Interviewer: How does a small protein grip a site made largely of loops, where exposed backbone needs hydrogen-bond partners and greasy side chains sit among positive charges? That is the problem posed by this ASCH domain-containing protein from Bacillota.

The target sequence is: MKQILLSMQPFWKEKIMSGEKIYEYRTRFTDEEVIAYLYVSAPVYGIAGILHLGKKIYLDDWLEKYKDNPEVVSRIMDYKSRKNVVTMPVLSYQETNLITRAELEVALGKFVWPQSYYFLKDDMELTKYIEEHICFVGDKKENCFDNESVDDICKNYR

The starting minibinder, of 63 residues, is: MYTKEQFDEFVSAMKAGDEIEAEQVLVRMLYKVDSKAEAKELFEKIQELFGEDTFYDYNDYAQ

The predicted pose of the binder on its target:
């Protein structure tokens, strides 16, 4: 399974941790199921947490699926108006220690954090460093999608 | 120092509409940049070709 380094704001990571957020939304994403190491932006500035993201679903396919539910359609259109095109189910979340940007710069000499995401190739020093130094904290949190609530589709978090 | 081949690879990905691949190539180039001046030159070239907001968040590496 391919690994990525994925940028995320602390607010959205907290919603994943609480179980409120089970879908991730992007303008563009790989076709593949991925393991995503989270680069958590300001004020955290570091790698913390691991997502298992399922294959992307197009919001236009959700529009067709939920076409008879005006409230859901309205929420999907609101997400699309903010340039979201695809969503990936958050199959699981694993909490980890924090590997700070400062630590990475000292250890590797240079660290580039993603605007959106990039693939962690096996031959990258960063990939090896993450695999050697990341530690799991607590149990993996798995989300269930078998009886999906419409409330989770393009959810309003405020 | 990033190479001309890397820059051409980035341009090719952008012209094909493959922004995922373009970001991958850009990250590889950024890991090869040796100075802030080189990073600034890289972003000026990219933004001249594709617009001022192209990968704007990466401008922090040129500062």
């Amino acid at each position: 399974m391919k690994q990525i380094l994925l940028s995320m704001q602390p607010f959205w990571k907290e919603k994943i941790m609480s179980g409120e957020k089970i879908y991730e939304y992007r303008t563009r994403f790989t076709d593949e199921e991925v393991i995503a190491y989270l680069y958590v932006s300001a004020p955290v500035y570091g790698i913390a947490g691991i997502l298992h993201l399922g294959k992307k679903i197009y919001l236009d396919d959700w529009l067709e699926k939920y076409k008879d539910n005006p409230e859901v359609v309205s929420r999907i259109m609101d997400y699309k108006s903010r340039k979201n095109v695809v969503t990936m189910p958050v199959l699981s979340y694993q909490e980890t220690n924090l590997i700070t940007r400062a630590e990475l710069e000292v250890a590797l000499g240079k660290f580039v954090w993603p605007q959106s995401y990039y693939f962690l190739k096996d031959d990258m020093e960063l990939t090896k460093y993450i695999e050697e130094h990341i530690c799991f904290v607590g149990d993996k949190k798995e989300n269930c999608f078998d009886n999906e609530s419409v409330d989770d589709i393009c959810k309003n978090y405020r | 120092m990033y190479t001309k081949e890397q820059f051409d690879e980035f341009v090719s990905a952008m012209k094909a509409g493959d922004e995922i691949e373009a970001e991958q190539v850009l990250v590889r180039m950024l890991y090869k940049v040796d100075s802030k001046a080189e990073a600034k030159e890289l972003f000026e070239k990219i933004q001249e070709l594709f617009g001022e907001d192209t990968f704007y968040d990466y401008n922090d590496y040129a500062q």

Designer: It meets the site with its second helix and nearby loops. Every structure and outcome here comes from comparing computed predictions, not from measurement.

Interviewer: Where does a binder with glutamine in place of Tyr31, serine in place of Val33 and phenylalanine in place of Asp57 land relative to the start?

Designer: Below it, in the predictions. Tyr31, on the second helix, normally lies against target Lys110, Phe111 and Val112 and hydrogen-bonds to target Tyr118. Losing that ring may matter, but the variant has no reliable pose to inspect.

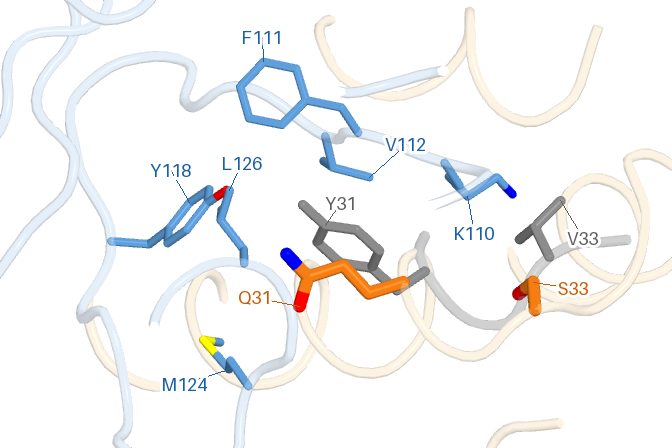
Glutamine in place of Tyr31 and serine in place of Val33 near target Lys110, Val112 and Tyr118, with old side chains gray, new ones orange and target residues blue. Dashes in these pictures mark polar contacts in a single prediction; some don't hold up in repeat predictions, and the text doesn't count them.

Interviewer: Do threonine in place of Ile20, arginine in place of Glu23, isoleucine in place of Leu30 and leucine in place of Tyr31 strengthen binding?

Designer: No, predicted binding weakens greatly, and the placement is uncertain. Glu23 hydrogen-bonds to the backbone of target Gln115 and Ser116. Arginine's side chain cannot accept such bonds, which is one possible cause.

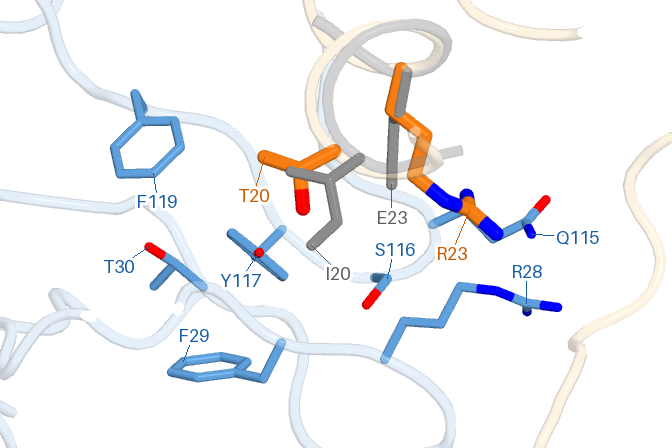
Arginine in place of Glu23 and threonine in place of Ile20, overlaid on the earlier pose near target Arg28, Gln115 and Tyr117.

Interviewer: Is binding preserved, improved or reduced with leucine in place of Val27, serine in place of Phe55 and phenylalanine in place of Tyr61?

Designer: Sharply reduced, as modelled, with no dependable pose. Val27 nestles against target Val112 and Tyr118, where leucine may fit poorly. Phenylalanine also lacks the hydroxyl with which Tyr61 bonds to the backbone of target Trp113.

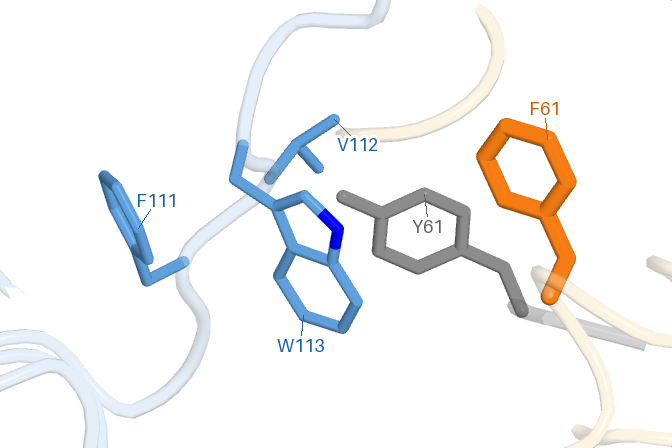
Phenylalanine in place of Tyr61, overlaid on the earlier pose near target Val112 and Trp113.

Interviewer: Explain what aspartate in place of Glu19, phenylalanine in place of Ile20, alanine in place of Val27 and glycine in place of Val33 do.

Designer: They severely impair predicted binding. Glu19 forms a salt bridge with target Arg28, and Ile20 rests against target Arg28, Phe29 and Tyr117. Resizing them might spoil the fit, but no clear pose confirms it.

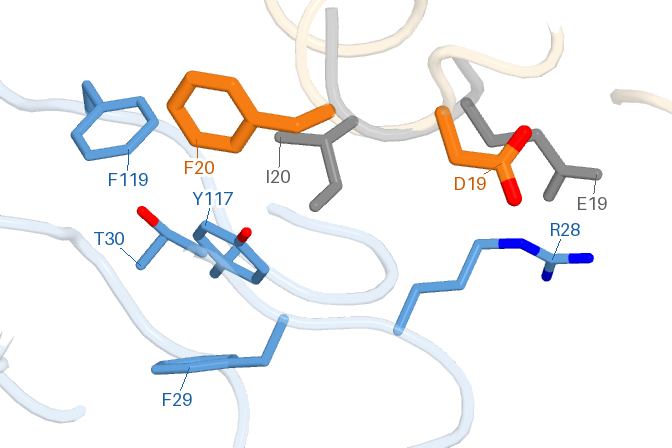
Phenylalanine in place of Ile20 and aspartate in place of Glu19, overlaid on the earlier pose near target Arg28 and Tyr117.

Interviewer: Where does leucine in place of Phe55 land?

Designer: About on par in predicted binding, so the starting design stays. Either loop residue only grazes target Gln115. Glu23 gains packing while Asp57 and Tyr58 lose some, perhaps cancelling out.

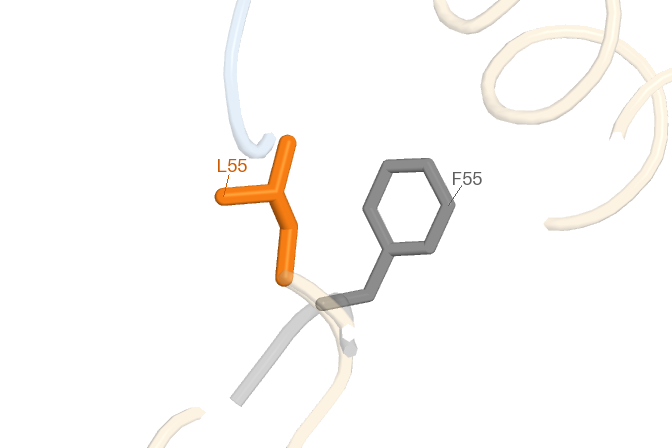
Leucine in place of Phe55, with the old binder overlaid on the new pose and no target residue close enough to draw.

Interviewer: Do threonine in place of Glu19, phenylalanine in place of Tyr31 and glycine in place of Tyr58 bring stronger binding?

Designer: No, it is predicted to be far weaker, without a settled pose. The mutations remove Glu19's charge, Tyr31's hydroxyl and the Tyr58 ring that covers target Pro114 and Gln115. Any of these could contribute.

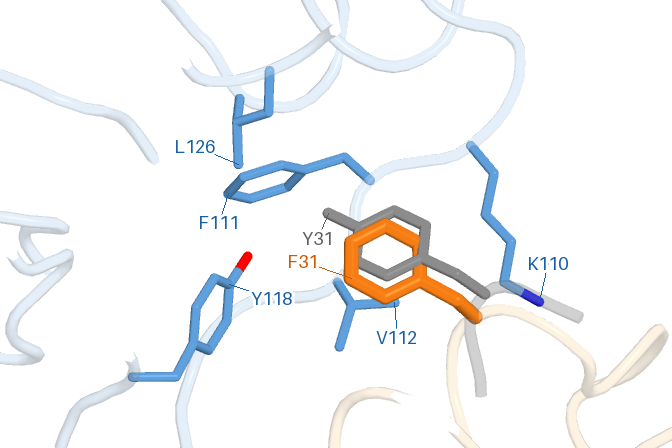
Phenylalanine in place of Tyr31 near target Lys110, Val112 and Tyr118.

Interviewer: Is binding preserved, improved or reduced by serine in place of Asp57?

Designer: Improved, by prediction, making this the best design so far. This loop position stops packing against target Gln115 but keeps its backbone hydrogen bond there, while Glu23 gains a bond to the backbone of target Tyr117. A smaller, neutral residue may let the binder settle better.

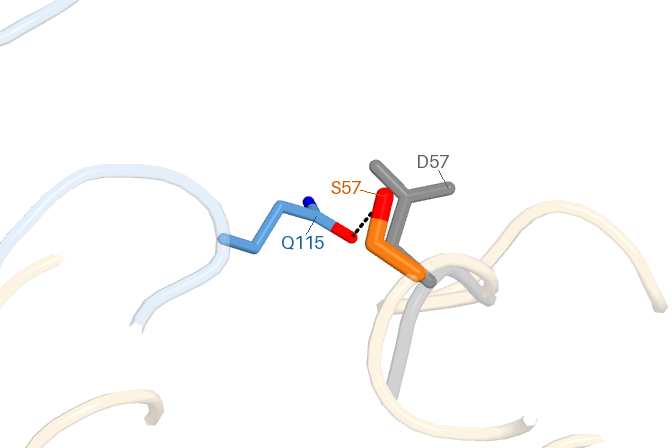
Serine in place of Asp57 beside target Gln115.

Interviewer: With Ser57 carried forward, explain the effect of arginine in place of Glu23, alanine in place of Val27 and phenylalanine in place of Leu30.

Designer: They badly impair modelled binding and leave the pose unresolved. Glu23's backbone partners presumably go unsatisfied again, and both Val27 and Leu30, which touch target Val112, change size.

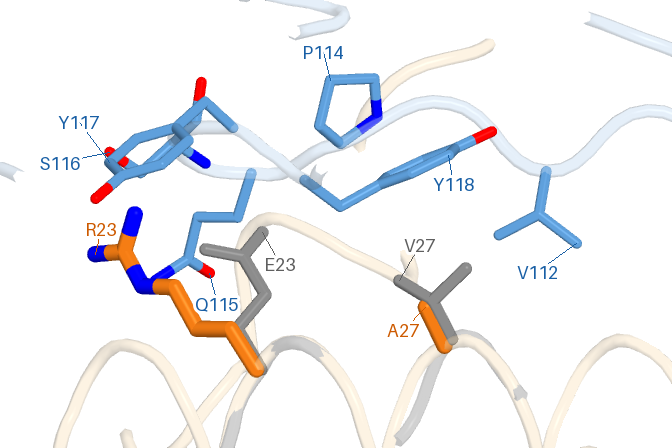
Arginine in place of Glu23 and alanine in place of Val27, overlaid on the earlier pose near target Val112, Ser116 and Tyr118.

Interviewer: Where does the variant with serine in place of Tyr31, phenylalanine in place of Tyr56 and aspartate in place of Ser57 land?

Designer: Far below the best design so far, with no trustworthy predicted pose. It undoes the gain at position 57, and serine is probably too small to span target Lys110 through Val112 as Tyr31 does.

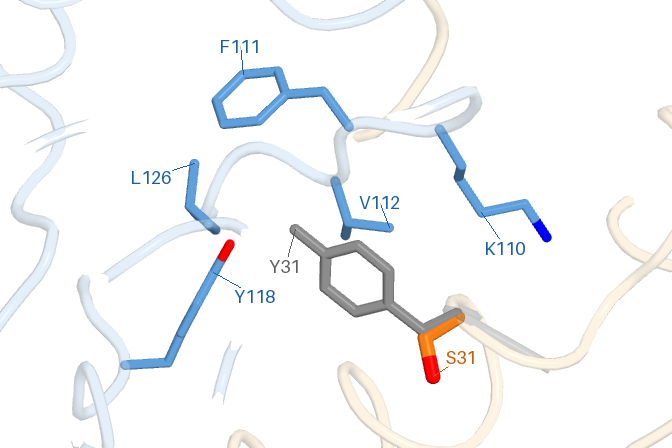
Serine in place of Tyr31, overlaid on the earlier pose near target Lys110, Phe111 and Val112.

Interviewer: Do lysine in place of Glu41, serine in place of Thr54 and lysine in place of Tyr56 strengthen binding?

Designer: Yes, stronger binding is predicted, and all three are kept. Positions 41 and 54 make no steady target contact, and position 56 loses its backbone bond to target Gln115. However, Ser57 and Tyr58 gain hydrogen bonds to target Trp113. The loop may sit better, outweighing the loss of Glu19's salt bridge, though no single mutation can be credited.

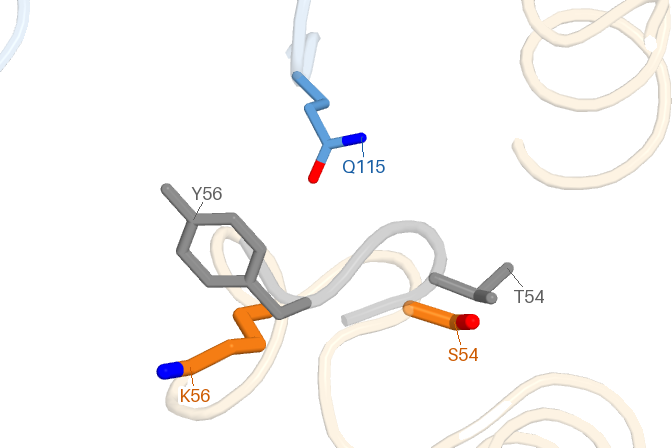
Lysine in place of Tyr56 and serine in place of Thr54, with target Gln115.

Interviewer: Is binding preserved, improved or reduced with asparagine in place of Glu23, leucine in place of both Val27 and Phe55, and alanine in place of Tyr61?

Designer: Greatly reduced in the prediction, with the placement in doubt. Asparagine has less reach than glutamate, and alanine probably cannot replace Tyr61's packing against target Val112 and Trp113.

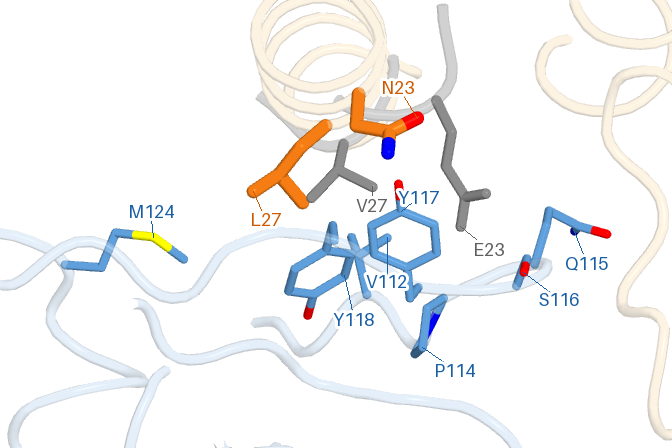
Asparagine in place of Glu23 and leucine in place of Val27 near target Val112, Gln115 and Tyr118.

Interviewer: Explain what alanine in place of Lys32 does.

Designer: It strongly impairs computed binding. Either residue, at the end of the second helix, merely brushes target Lys110. Elsewhere, Ile20 loses packing against target Tyr117, and Glu23 against target Gln115 and Ser116, while Glu19's salt bridge returns. These contacts don't readily explain so large a drop.

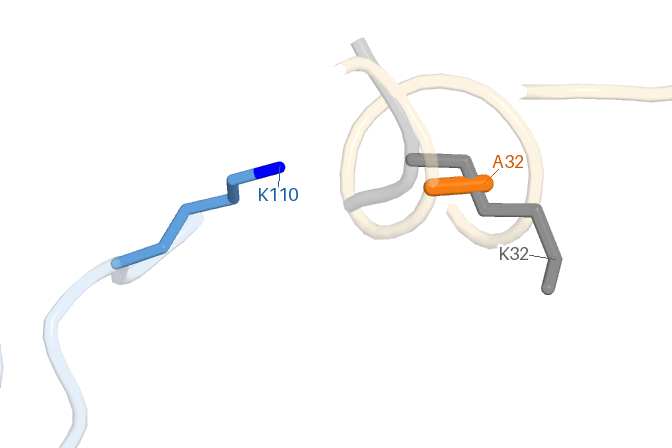
Alanine in place of Lys32 beside target Lys110.

Interviewer: Where do leucine in place of Ile20, asparagine in place of Glu23, isoleucine in place of Val27 and leucine in place of Tyr58 leave the design?

Designer: Far below the best design so far, as predicted. Asn23 bonds to the backbone of target Tyr117 instead of Gln115 and Ser116. Position 20 loses target Arg28, position 27 loses target Val112, and position 58 loses target Trp113. The damage seems spread across the interface.

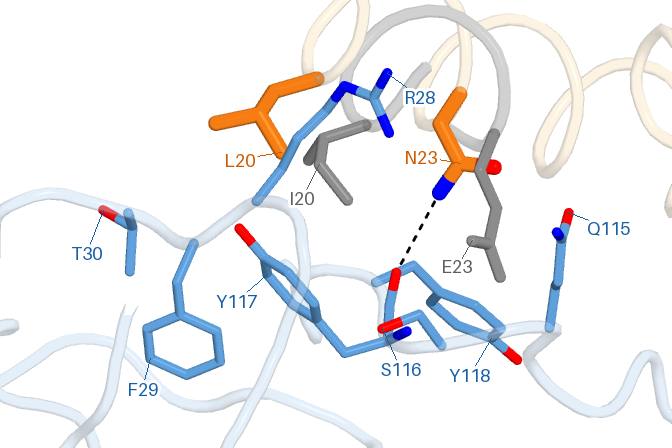
Asparagine in place of Glu23 and leucine in place of Ile20 near target Arg28, Ser116 and Tyr117.

Interviewer: Does arginine in place of Gln24 bring stronger binding?

Designer: No, expected binding falls steeply, and no convincing pose emerges. From the second helix, Gln24 hydrogen-bonds to the backbone of target Tyr117 and Phe119 and leans on target Tyr118. Its amide can both donate and accept, which suits a strand edge. The longer arginine, only a donor, probably cannot match that.

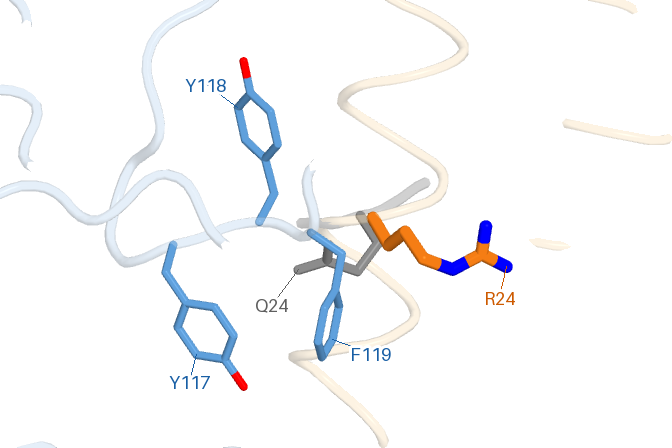
Arginine in place of Gln24 near target Tyr117, Tyr118 and Phe119.

Interviewer: Is binding preserved, improved or reduced with glutamate in place of Asp8, leucine in place of Ala13, aspartate in place of Ile20 and isoleucine in place of Phe43?

Designer: Improved, as computed, and all four carry forward. Asp20 still touches target Arg28 and Tyr117 and adds a hydrogen bond to that tyrosine, while its charge may suit the arginine. The others, on the first and third helices, have no steady target contact but could contribute through the fold.

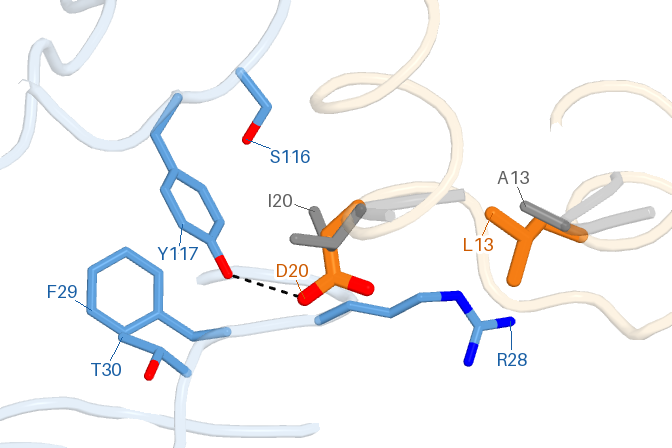
Aspartate in place of Ile20 and leucine in place of Ala13, with target Arg28 and Tyr117.

Interviewer: Explain the effect of lysine in place of Glu19, isoleucine in place of Val33 and phenylalanine in place of both Tyr31 and Tyr58.

Designer: They impair predicted binding. Both rings still pack, but position 31 loses its hydrogen bonds to target Val112 and Tyr118, and position 58 those to target Trp113 and Gln115. Lys19 also puts positive charge beside target Arg28, so repulsion may share the blame.

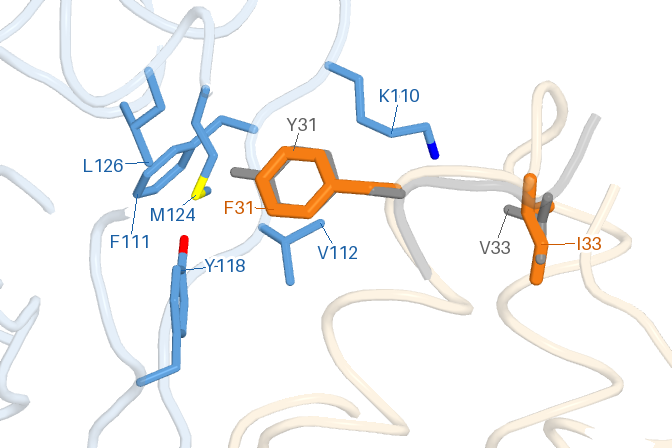
Phenylalanine in place of Tyr31 and isoleucine in place of Val33 near target Lys110, Val112 and Tyr118.

Interviewer: Where does the variant with methionine in place of Tyr31, arginine in place of Tyr58 and lysine in place of Asp60 land?

Designer: Far below the best design so far, and the predicted pose shifts. Met31 touches target Val112 and Tyr118 without hydrogen bonds, Arg58 hardly reaches the target, and Asp60's salt bridge to target Arg101 disappears. The loop seems to lose its anchors.

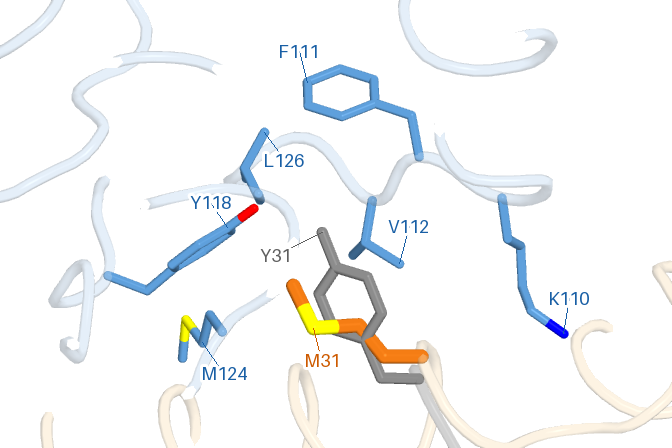
Methionine in place of Tyr31 near target Val112 and Tyr118.

Interviewer: Which design is best overall?

Designer: The one combining Glu8, Leu13, Asp20, Lys41, Ile43, Ser54, Lys56 and Ser57. It is predicted to bind far better than the start, with a confidently modelled interface.

Its sequence is: MYTKEQFEEFVSLMKAGDEDEAEQVLVRMLYKVDSKAEAKKLIEKIQELFGEDSFKSYNDYAQ

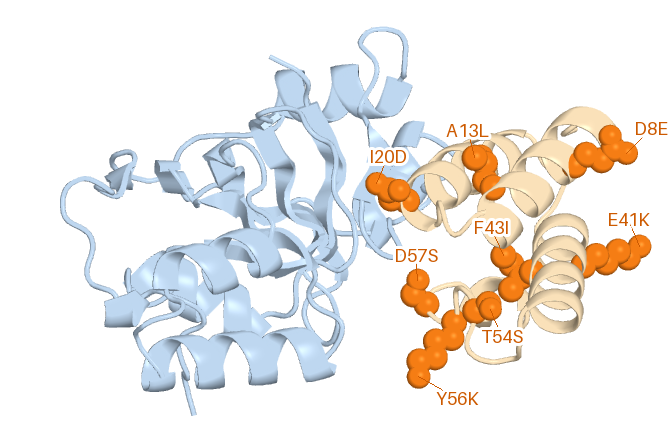
The whole final complex, with the target pale blue, the binder pale orange and side chains that differ from the start as orange spheres.

Interviewer: What does this target want from a binder?

Designer: The predictions favor hydrogen bonds to its exposed backbone, supported by close packing. On the binder's second helix, that means an amide at 24, an acid at 23, compact valine at 27 and tyrosine at 31, with aspartate at 20 beside target Arg28 and Tyr117. In the loop, they favor small, neutral Ser57, Tyr58 and Tyr61 against target Trp113, and Asp60 facing target Arg101.

They most clearly disfavor arginine at 24 and alanine at 32, each harmful alone. Removing the hydroxyls at 31 and 58, resizing Val27, or putting positive charge at 19, 23 or 60 also looks unfavorable, though that evidence comes only from combined mutations.